The target is cell division protein ZapA from Granulicatella.

Target sequence: MSQKKQRYRANIAGKTYTILGTKSHQHMHSVIKLLNEQWNELSEVAKECSNEEKAILLAINAVSLQLEKQEQLMMLEEENQQLKKNVPHHRGSKRQSIALERKEQFEKQFAEQEDLWRK

Starting binder sequence: PPEFPDDFPRLVADDEEEQRARAEAERRAEELFEELRPHLERYGPELAESVYNTLLAALFIAALDRLRRQ

Folding the sequences together gives this model.
């Protein structure tokens, strides 16, 4: 199935950009809304950061979340394979706890970097 | 514009100045990505490509912002 390319006009941090992609307008609207919410929160915390520094911090947060979600996916894929080999049991809470701990570690790293940018 | 190899949305560069800014952002994104590449291998190529495109988008939007301030 071929995917149609679309042009989206997005207002990001008060400026208009044109984005080319294959996502639905509803998806892009949600993305831009969330991005602007994050930008506003970052601007309140890091008032002395340049726009470039804020963009990089948002990218760091997005990459951190991508890694966390990929690890969660890999752990769930492993659990699924184990269930396919054996008679199913309740999933162990230990794996869920490990995923939560890793998420908290990534979030702490991002918050600590925001503190470094305050000066 | 030509088809993209993935689903990642991309900012449009309309004139020569913006296209030059994109090329510079691509160079910087590649430099940052190469530092991350060894740490990303365990997650697979799709995540690595997503990471690269995220870095590029941030660097390019910052470059566009600078051009529009002047």
């Amino acid at each position: 199935m071929s995917q149609k390319k679309q042009r989206y006009r997005a207002n990001i941090a008060g400026k208009t950009y044109t984005i080319l992609g294959t996502k639905s307008h509803q998806h892009m609207h949600s993305v831009i809304k969330l991005l602007n919410e994050q930008w506003n929160e970052l601007s309140e915390v890091a008032k002395e950061c340049s726009n470039e520094e804020k963009a990089i911090l948002l990218a760091i947060n997005a990459v951190s979340l991508q890694l966390e979600k990929q690890e969660q996916l890999m752990m769930l894929e492993e659990e699924n394979q184990q269930l396919k080999k054996n008679v199913p049991h309740h999933r162990g809470s230990k794996r869920q706890s490990i995923a939560l701990e890793r998420k908290e570690q990534f979030e702490k790293q991002f918050a600590e970097q925001e503190d470094l940018w305050r000066k | 514009p030509p088809e993209f190899p993935d689903d990642f949305p991309r900012l449009v560069a309309d004139d020569e100045e913006e296209q030059r800014a994109r090329a510079e952002a691509e160079r910087r994104a590649e430099e940052l990505f190469e530092e991350l590449r060894p740490h990303l291998e365990r997650y697979g190529p799709e995540l690595a490509e997503s990471v690269y495109n995220t870095l590029l988008a941030a660097l390019f939007i910052a470059a566009l912002d600078r051009l529009r301030r002047q």

None of these binders has been made or tested, and all structures and binding effects are predictions.

## Round 1: Arg69Tyr

Under Arg69Tyr, predicted binding is greatly improved. The arginine sits near the target's Lys15, another positive charge. Tyrosine rests against target Lys15 and Tyr17 and hydrogen-bonds to the Thr16 backbone, while the binder's Arg68 gives up its contacts with Thr16 and Tyr17. Replacing repulsion with aromatic packing probably explains the gain, and the edit is kept.

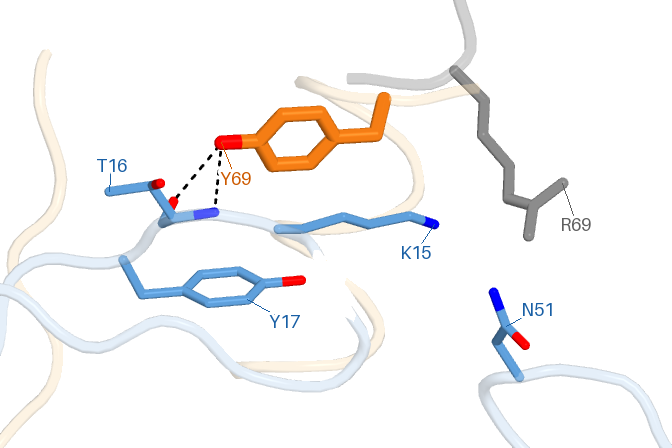
Arg69Tyr beside Lys15, Thr16 and Tyr17, with the old side chain gray, the new one orange and target residues blue. Dashes in these pictures mark polar contacts in a single prediction; a bond that most other predictions lack is treated as absent in the text.

## Round 2: Pro9Leu

If the binder takes on Pro9Leu, its engagement with the target will likely be severely impaired. Leucine retains this loop position's contact with target Met28 and adds Ile19 and Lys23, but the binder's Ile61 loses Ile12 and its Tyr69 loses Thr16 and Tyr17. Proline's rigidity may matter more than leucine's reach, and proline stays.

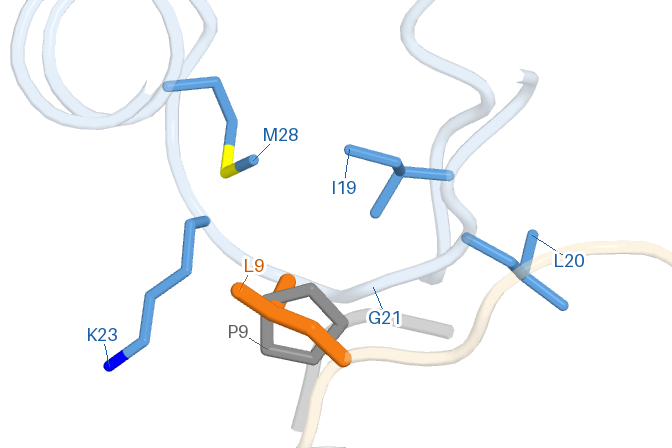
Pro9Leu near target Ile19, Lys23 and Met28.

## Round 3: Leu11Phe

The sequence containing Leu11Phe is predicted to bind more loosely than the best design so far. Leucine, in the same loop, touches target Tyr17, and phenylalanine also reaches Ile12 and Ile19. The loop gains contacts with target Arg7 and Leu20, but the binder's Ile61 and Tyr69 suffer the same losses as in round 2. The ring may crowd a shared surface, and the edit is dropped.

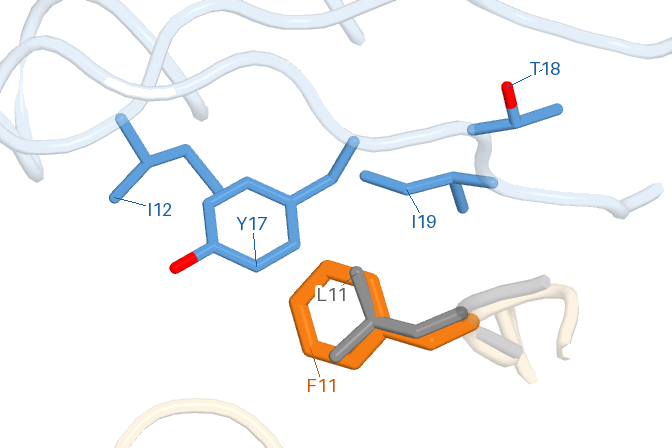
Leu11Phe among target Ile12, Tyr17 and Ile19.

## Round 4: Leu64Asp

The Leu64Asp variant looks, in the model, like a worse binder than the best design so far. On the second helix, leucine's packing against target Tyr17 gives way to a hydrogen bond with it and a salt bridge to Lys15. The binder's Asp65 loses its own bridge to Lys15, and Tyr69 loses Lys15 and Thr16. Aspartate seems to compete with its neighbours while sacrificing nonpolar contact, so leucine remains.

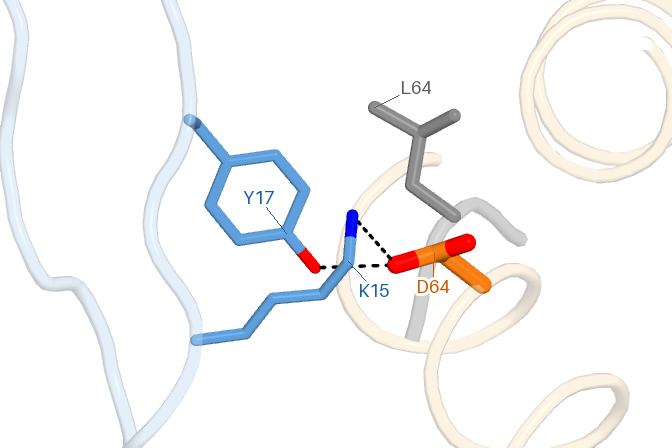
Leu64Asp beside target Lys15 and Tyr17.

## Round 5: Asp65Trp

Were the binder to take on Asp65Trp, the expected result would be a large loss of binding. Aspartate forms a salt bridge with target Lys15 and a hydrogen bond with Asn51. With tryptophan, the binder cannot be placed reliably, so the new contacts are unknown. A bulky ring probably suits this polar site poorly, and the edit is rejected.

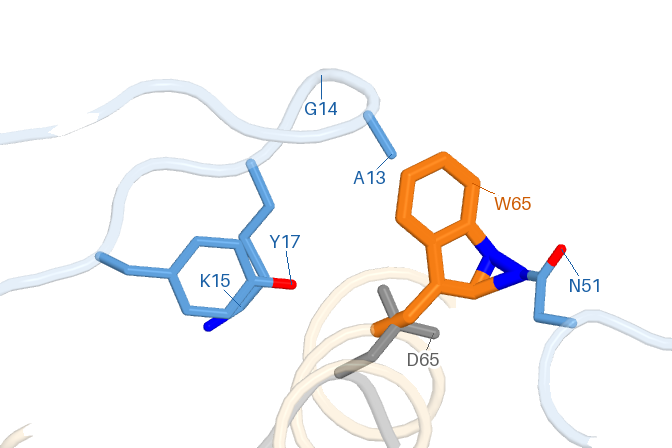
Asp65Trp near target Lys15, Tyr17 and Asn51.

## Round 6: Arg28His

Arg28His probably makes a much worse binder. Arginine reaches from the first helix to form a salt bridge with target Glu52, whereas histidine, shorter and mostly uncharged, finds no lasting partner. The binder's Ala58 also loses Ala55, and its Tyr69 loses Tyr17. The bridge may help seat the helices, and arginine is retained.

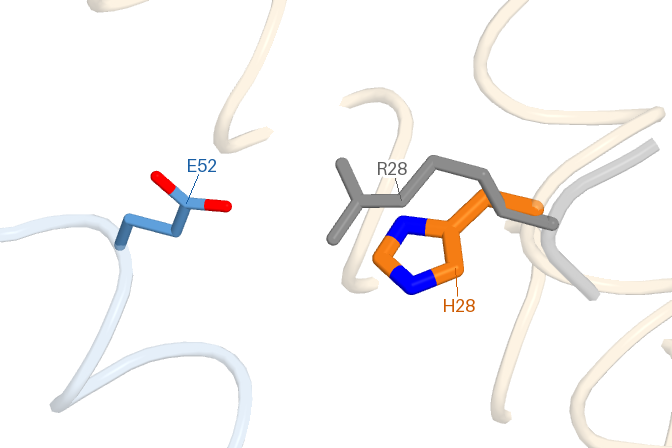
Arg28His and the target's Glu52.

## Round 7: Gln70Glu

With Gln70Glu, predicted binding is greatly impaired, and the edit is discarded. Neither side chain at the binder's C-terminus touches the target consistently. The binder's Arg68 regains its bond to Thr16, while Tyr69 loses Thr16 and Tyr17 and Ile61 loses Ile12. The contacts do not reveal why the added charge has this effect.

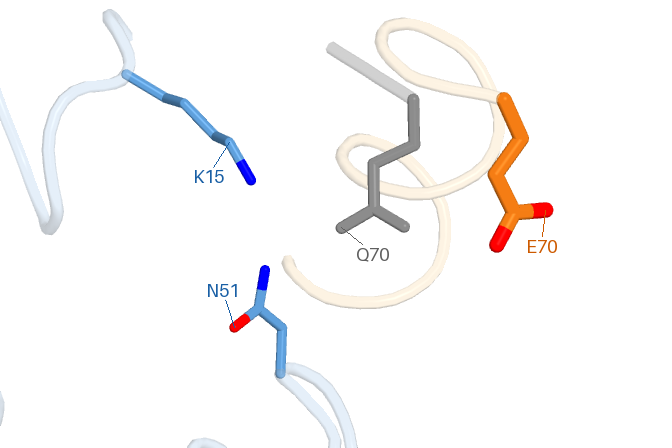
Gln70Glu with target Lys15 and Asn51.

## Round 8: Val12Tyr

If the binder adopts Val12Tyr, its engagement will likely be much weaker. Valine lies against Thr18 in a target strand, and their backbones are hydrogen-bonded. The tyrosine variant yields no trustworthy placement on the target. A compact, beta-branched residue may support this strand-like pairing better than a large ring, and valine stays.

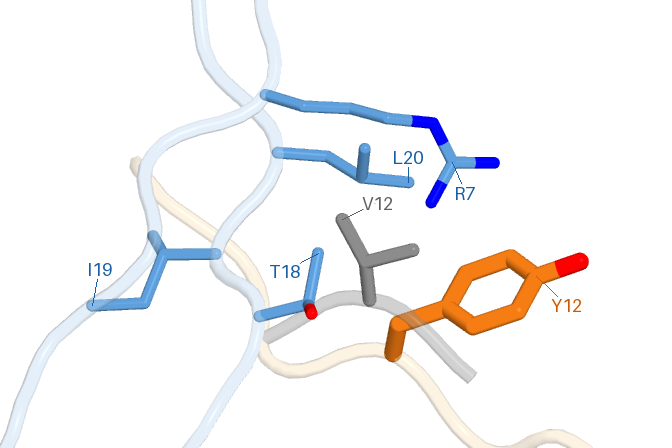
Val12Tyr near target Arg7, Thr18 and Leu20.

## Round 9: Ala58Phe

The sequence carrying Ala58Phe is predicted to bind far more loosely and is set aside. Alanine, on the second helix, touches target Ala55, and phenylalanine adds Leu35, Leu58 and Ala59. The binder's Asp14 gains a salt bridge to Arg7, but its Tyr69 loses Thr16 and Tyr17. Accommodating the ring in this design may displace the end of the helix.

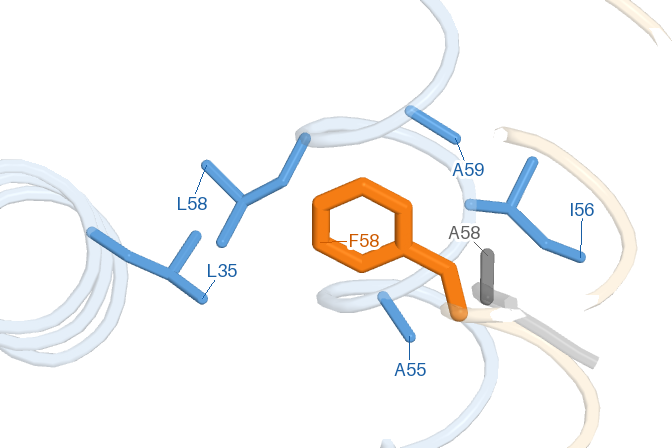
Ala58Phe among target Leu35, Ala55, Leu58 and Ala59.

## Round 10: Ile61Leu

The Ile61Leu variant is modelled as a better binder and becomes the best design so far. Both side chains meet target Ile12 and Tyr17, so the contacts do not explain the gain. Leucine lacks isoleucine's beta branch and may sit more comfortably in the second helix.

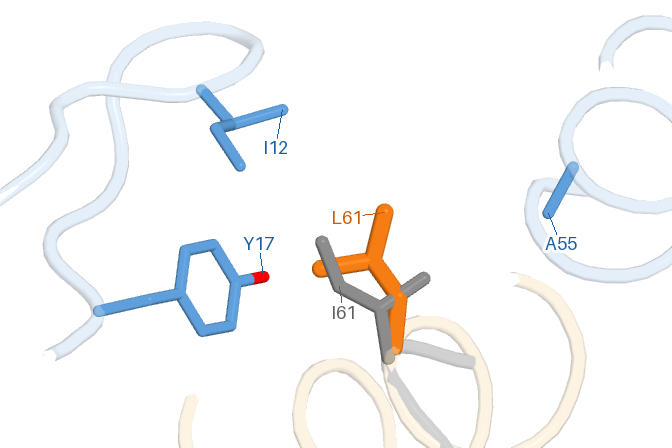
Ile61Leu beside target Ile12, Tyr17 and Ala55.

## Round 11: Ala58Phe with Leu61

Were the binder to take on Ala58Phe now, predicted binding would be about the same. The ring again extends from target Ala55 to Leu35, Leu58 and Ala59. This time the binder's Tyr69 holds its contacts, although its Thr54 loses Ala59. Only position 61 differs from round 9, so tolerance of the ring appears to depend on that neighbour. With no clear gain, alanine remains.

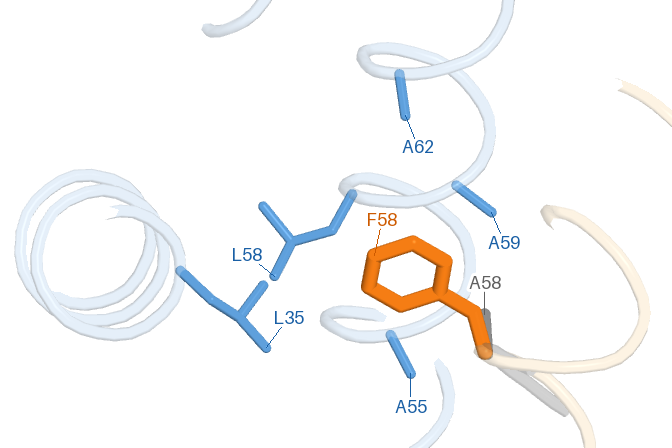
Ala58Phe near target Leu35, Ala55, Leu58 and Ala59.

## Round 12: Leu61Trp

Leu61Trp probably makes a better binder, and it is carried forward. Tryptophan preserves leucine's contacts with target Ile12 and Tyr17, extends to Trp39, Asn51 and Ala55, and hydrogen-bonds to Tyr17. The indole appears to fill available space between the target's strands and helices without costing contacts elsewhere.

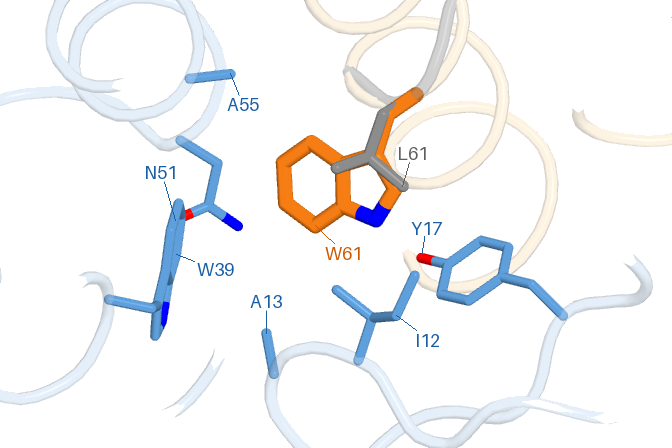
Leu61Trp among target Ile12, Tyr17, Trp39, Asn51 and Ala55.

## Round 13: Leu47Phe

Under Leu47Phe, predicted binding is impaired, and leucine is kept. Both residues, early in the second helix, lie against target Gln66, Leu67 and Gln70. The unchanged contacts leave the loss unexplained, though a flat ring may fit this helical surface less well.

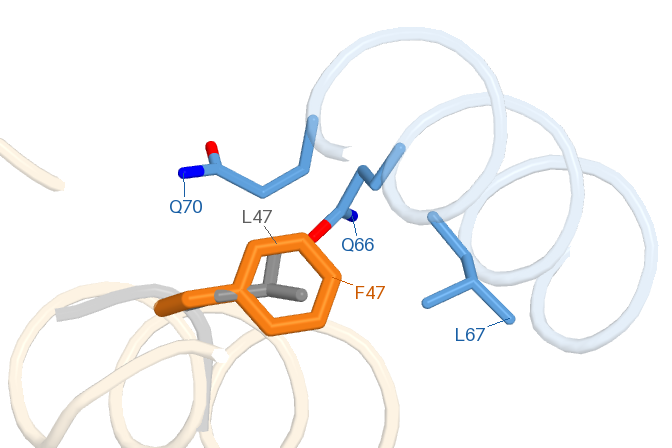
Leu47Phe against target Gln66, Leu67 and Gln70.

## Round 14: Thr54His

If the binder takes on Thr54His, its engagement will likely be severely impaired. Threonine touches target Ala59 and Val63 and hydrogen-bonds to Gln66. Histidine retains only Val63, and the binder's Leu47 loses Gln70. The site seems to need a small residue offering both a methyl and a hydroxyl, so threonine stays.

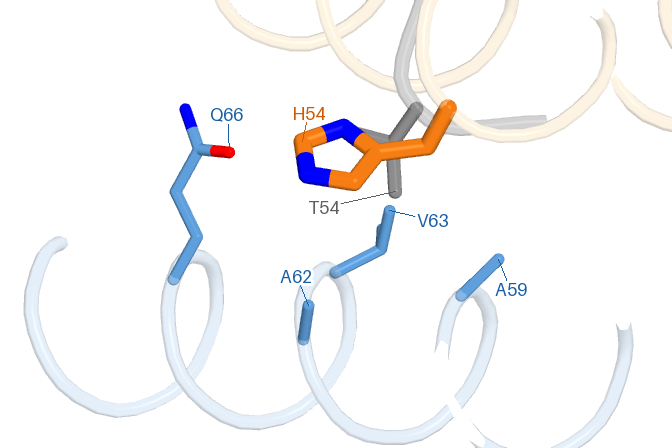
Thr54His near target Ala59, Val63 and Gln66.

## Round 15: Asp65Ser

The sequence containing Asp65Ser is predicted to bind more loosely and is not retained. In the best design so far, aspartate hydrogen-bonds to target Asn51, whereas serine only grazes Asn51 and Tyr17. Together with round 5, this suggests that the site depends on aspartate's reach and carboxylate, beyond simply excluding bulk.

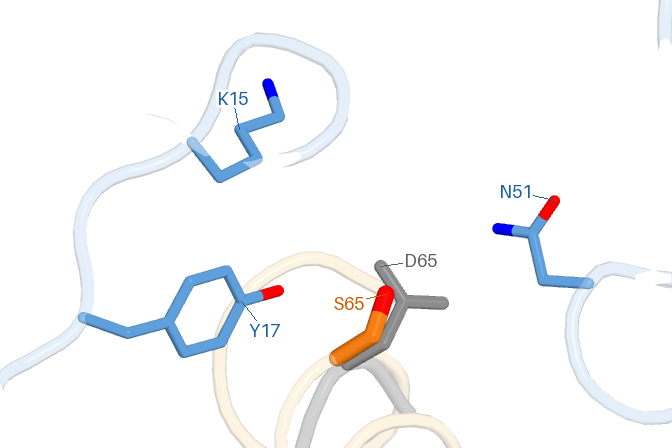
Asp65Ser near target Lys15, Tyr17 and Asn51.

## Round 16: Arg68Trp

The Arg68Trp variant looks like a worse binder in the prediction, and arginine remains. Near the end of the second helix, arginine brushes target Thr16 and Tyr17, while tryptophan makes no persistent contact. The binder's Arg10 gains contact with Leu20. These small shifts explain little, though an exposed indole may be unfavorable.

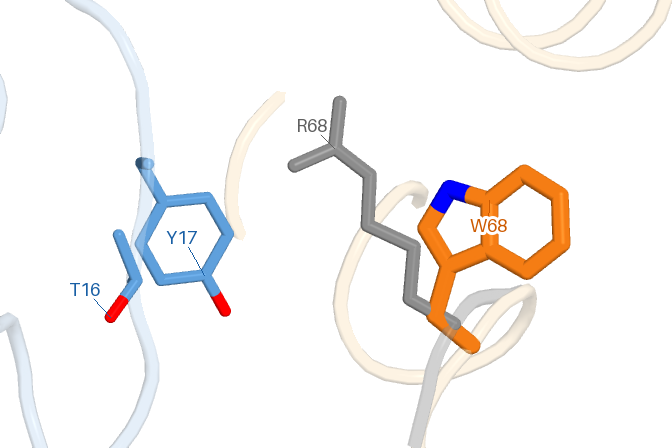
Arg68Trp beside target Thr16 and Tyr17.

## Round 17: Glu46Lys

Were the binder to take on Glu46Lys, essentially no change in binding would be expected. Neither residue engages the target consistently from this position on the second helix, which probably explains why charge reversal is tolerated. The edit is not carried forward.

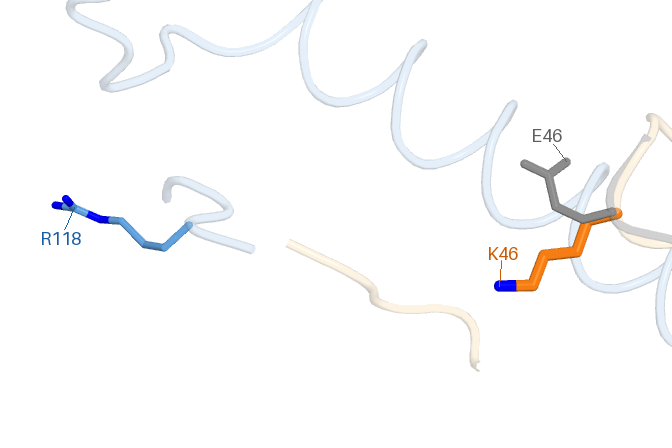
Glu46Lys with the target's Arg118.

## Round 18: Val12Thr

Val12Thr probably makes a worse binder, and valine is retained. Threonine preserves the backbone pairing and packing with target Thr18 and adds a hydrogen bond to its backbone. That bond may not repay the cost of partly burying a hydroxyl. Taken with round 8, the position seems to prefer a side chain both compact and nonpolar.

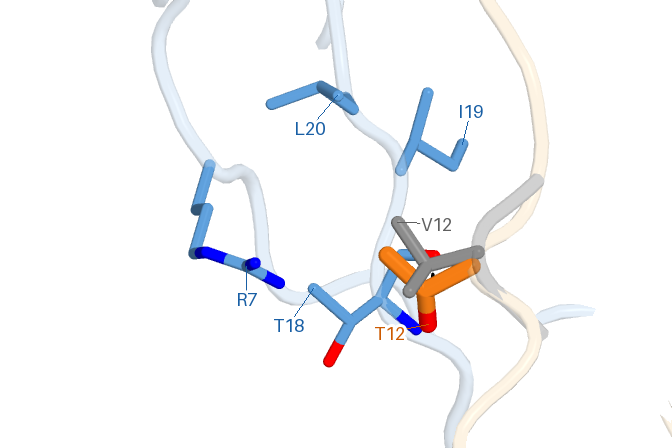
Val12Thr near target Arg7, Thr18 and Leu20.

## What the predictions favor

The best design overall carries Ile61Trp/Arg69Tyr. It is predicted to bind far better than the starting binder, through a confidently modelled interface.

Final binder sequence: PPEFPDDFPRLVADDEEEQRARAEAERRAEELFEELRPHLERYGPELAESVYNTLLAALFWAALDRLRYQ

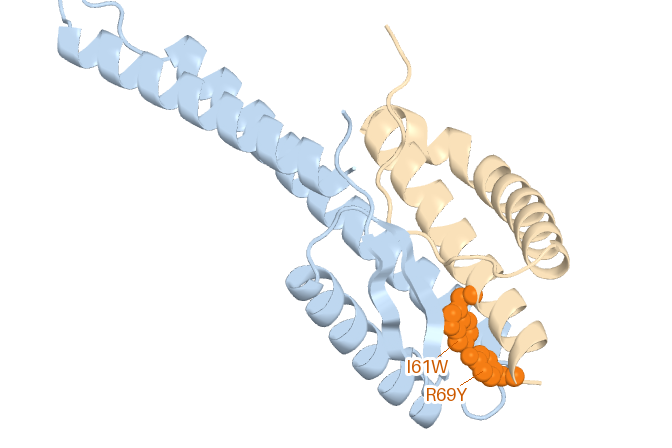
The final complex, with the target pale blue, the binder pale orange and the side chains that differ from the start as orange spheres.

Around the target's Tyr17, the predictions favor tryptophan at binder position 61, reaching toward Trp39, leucine at 11 and 64, and tyrosine at 69 in place of a positive charge beside Lys15. The binder's loop pairs with the target strand through the backbones of Arg10 and Val12, and does best with proline at 9 and a compact, nonpolar residue at 12.

Along the target's helices, the favored binder residues are leucine at 47, threonine at 54 for its bond to Gln66, aspartate at 65 for Asn51, and arginine at 28 for Glu52. The binder's Arg66 and Arg42 also form salt bridges, to Glu52 and Glu71 respectively, and its Tyr43, Val51 and Leu59 supply packing, although these positions were not varied.

The predictions argue against aromatic rings at binder positions 11, 12, 47, 54, 65 and 68, and against negative charge at 64 or 70. Phenylalanine at 58 is at best neutral, and position 46 accepts either charge. Added contacts alone are a poor guide: extra bulk is favored where it fills available space and leaves the rest of the interface, particularly around the target's Tyr17, in place.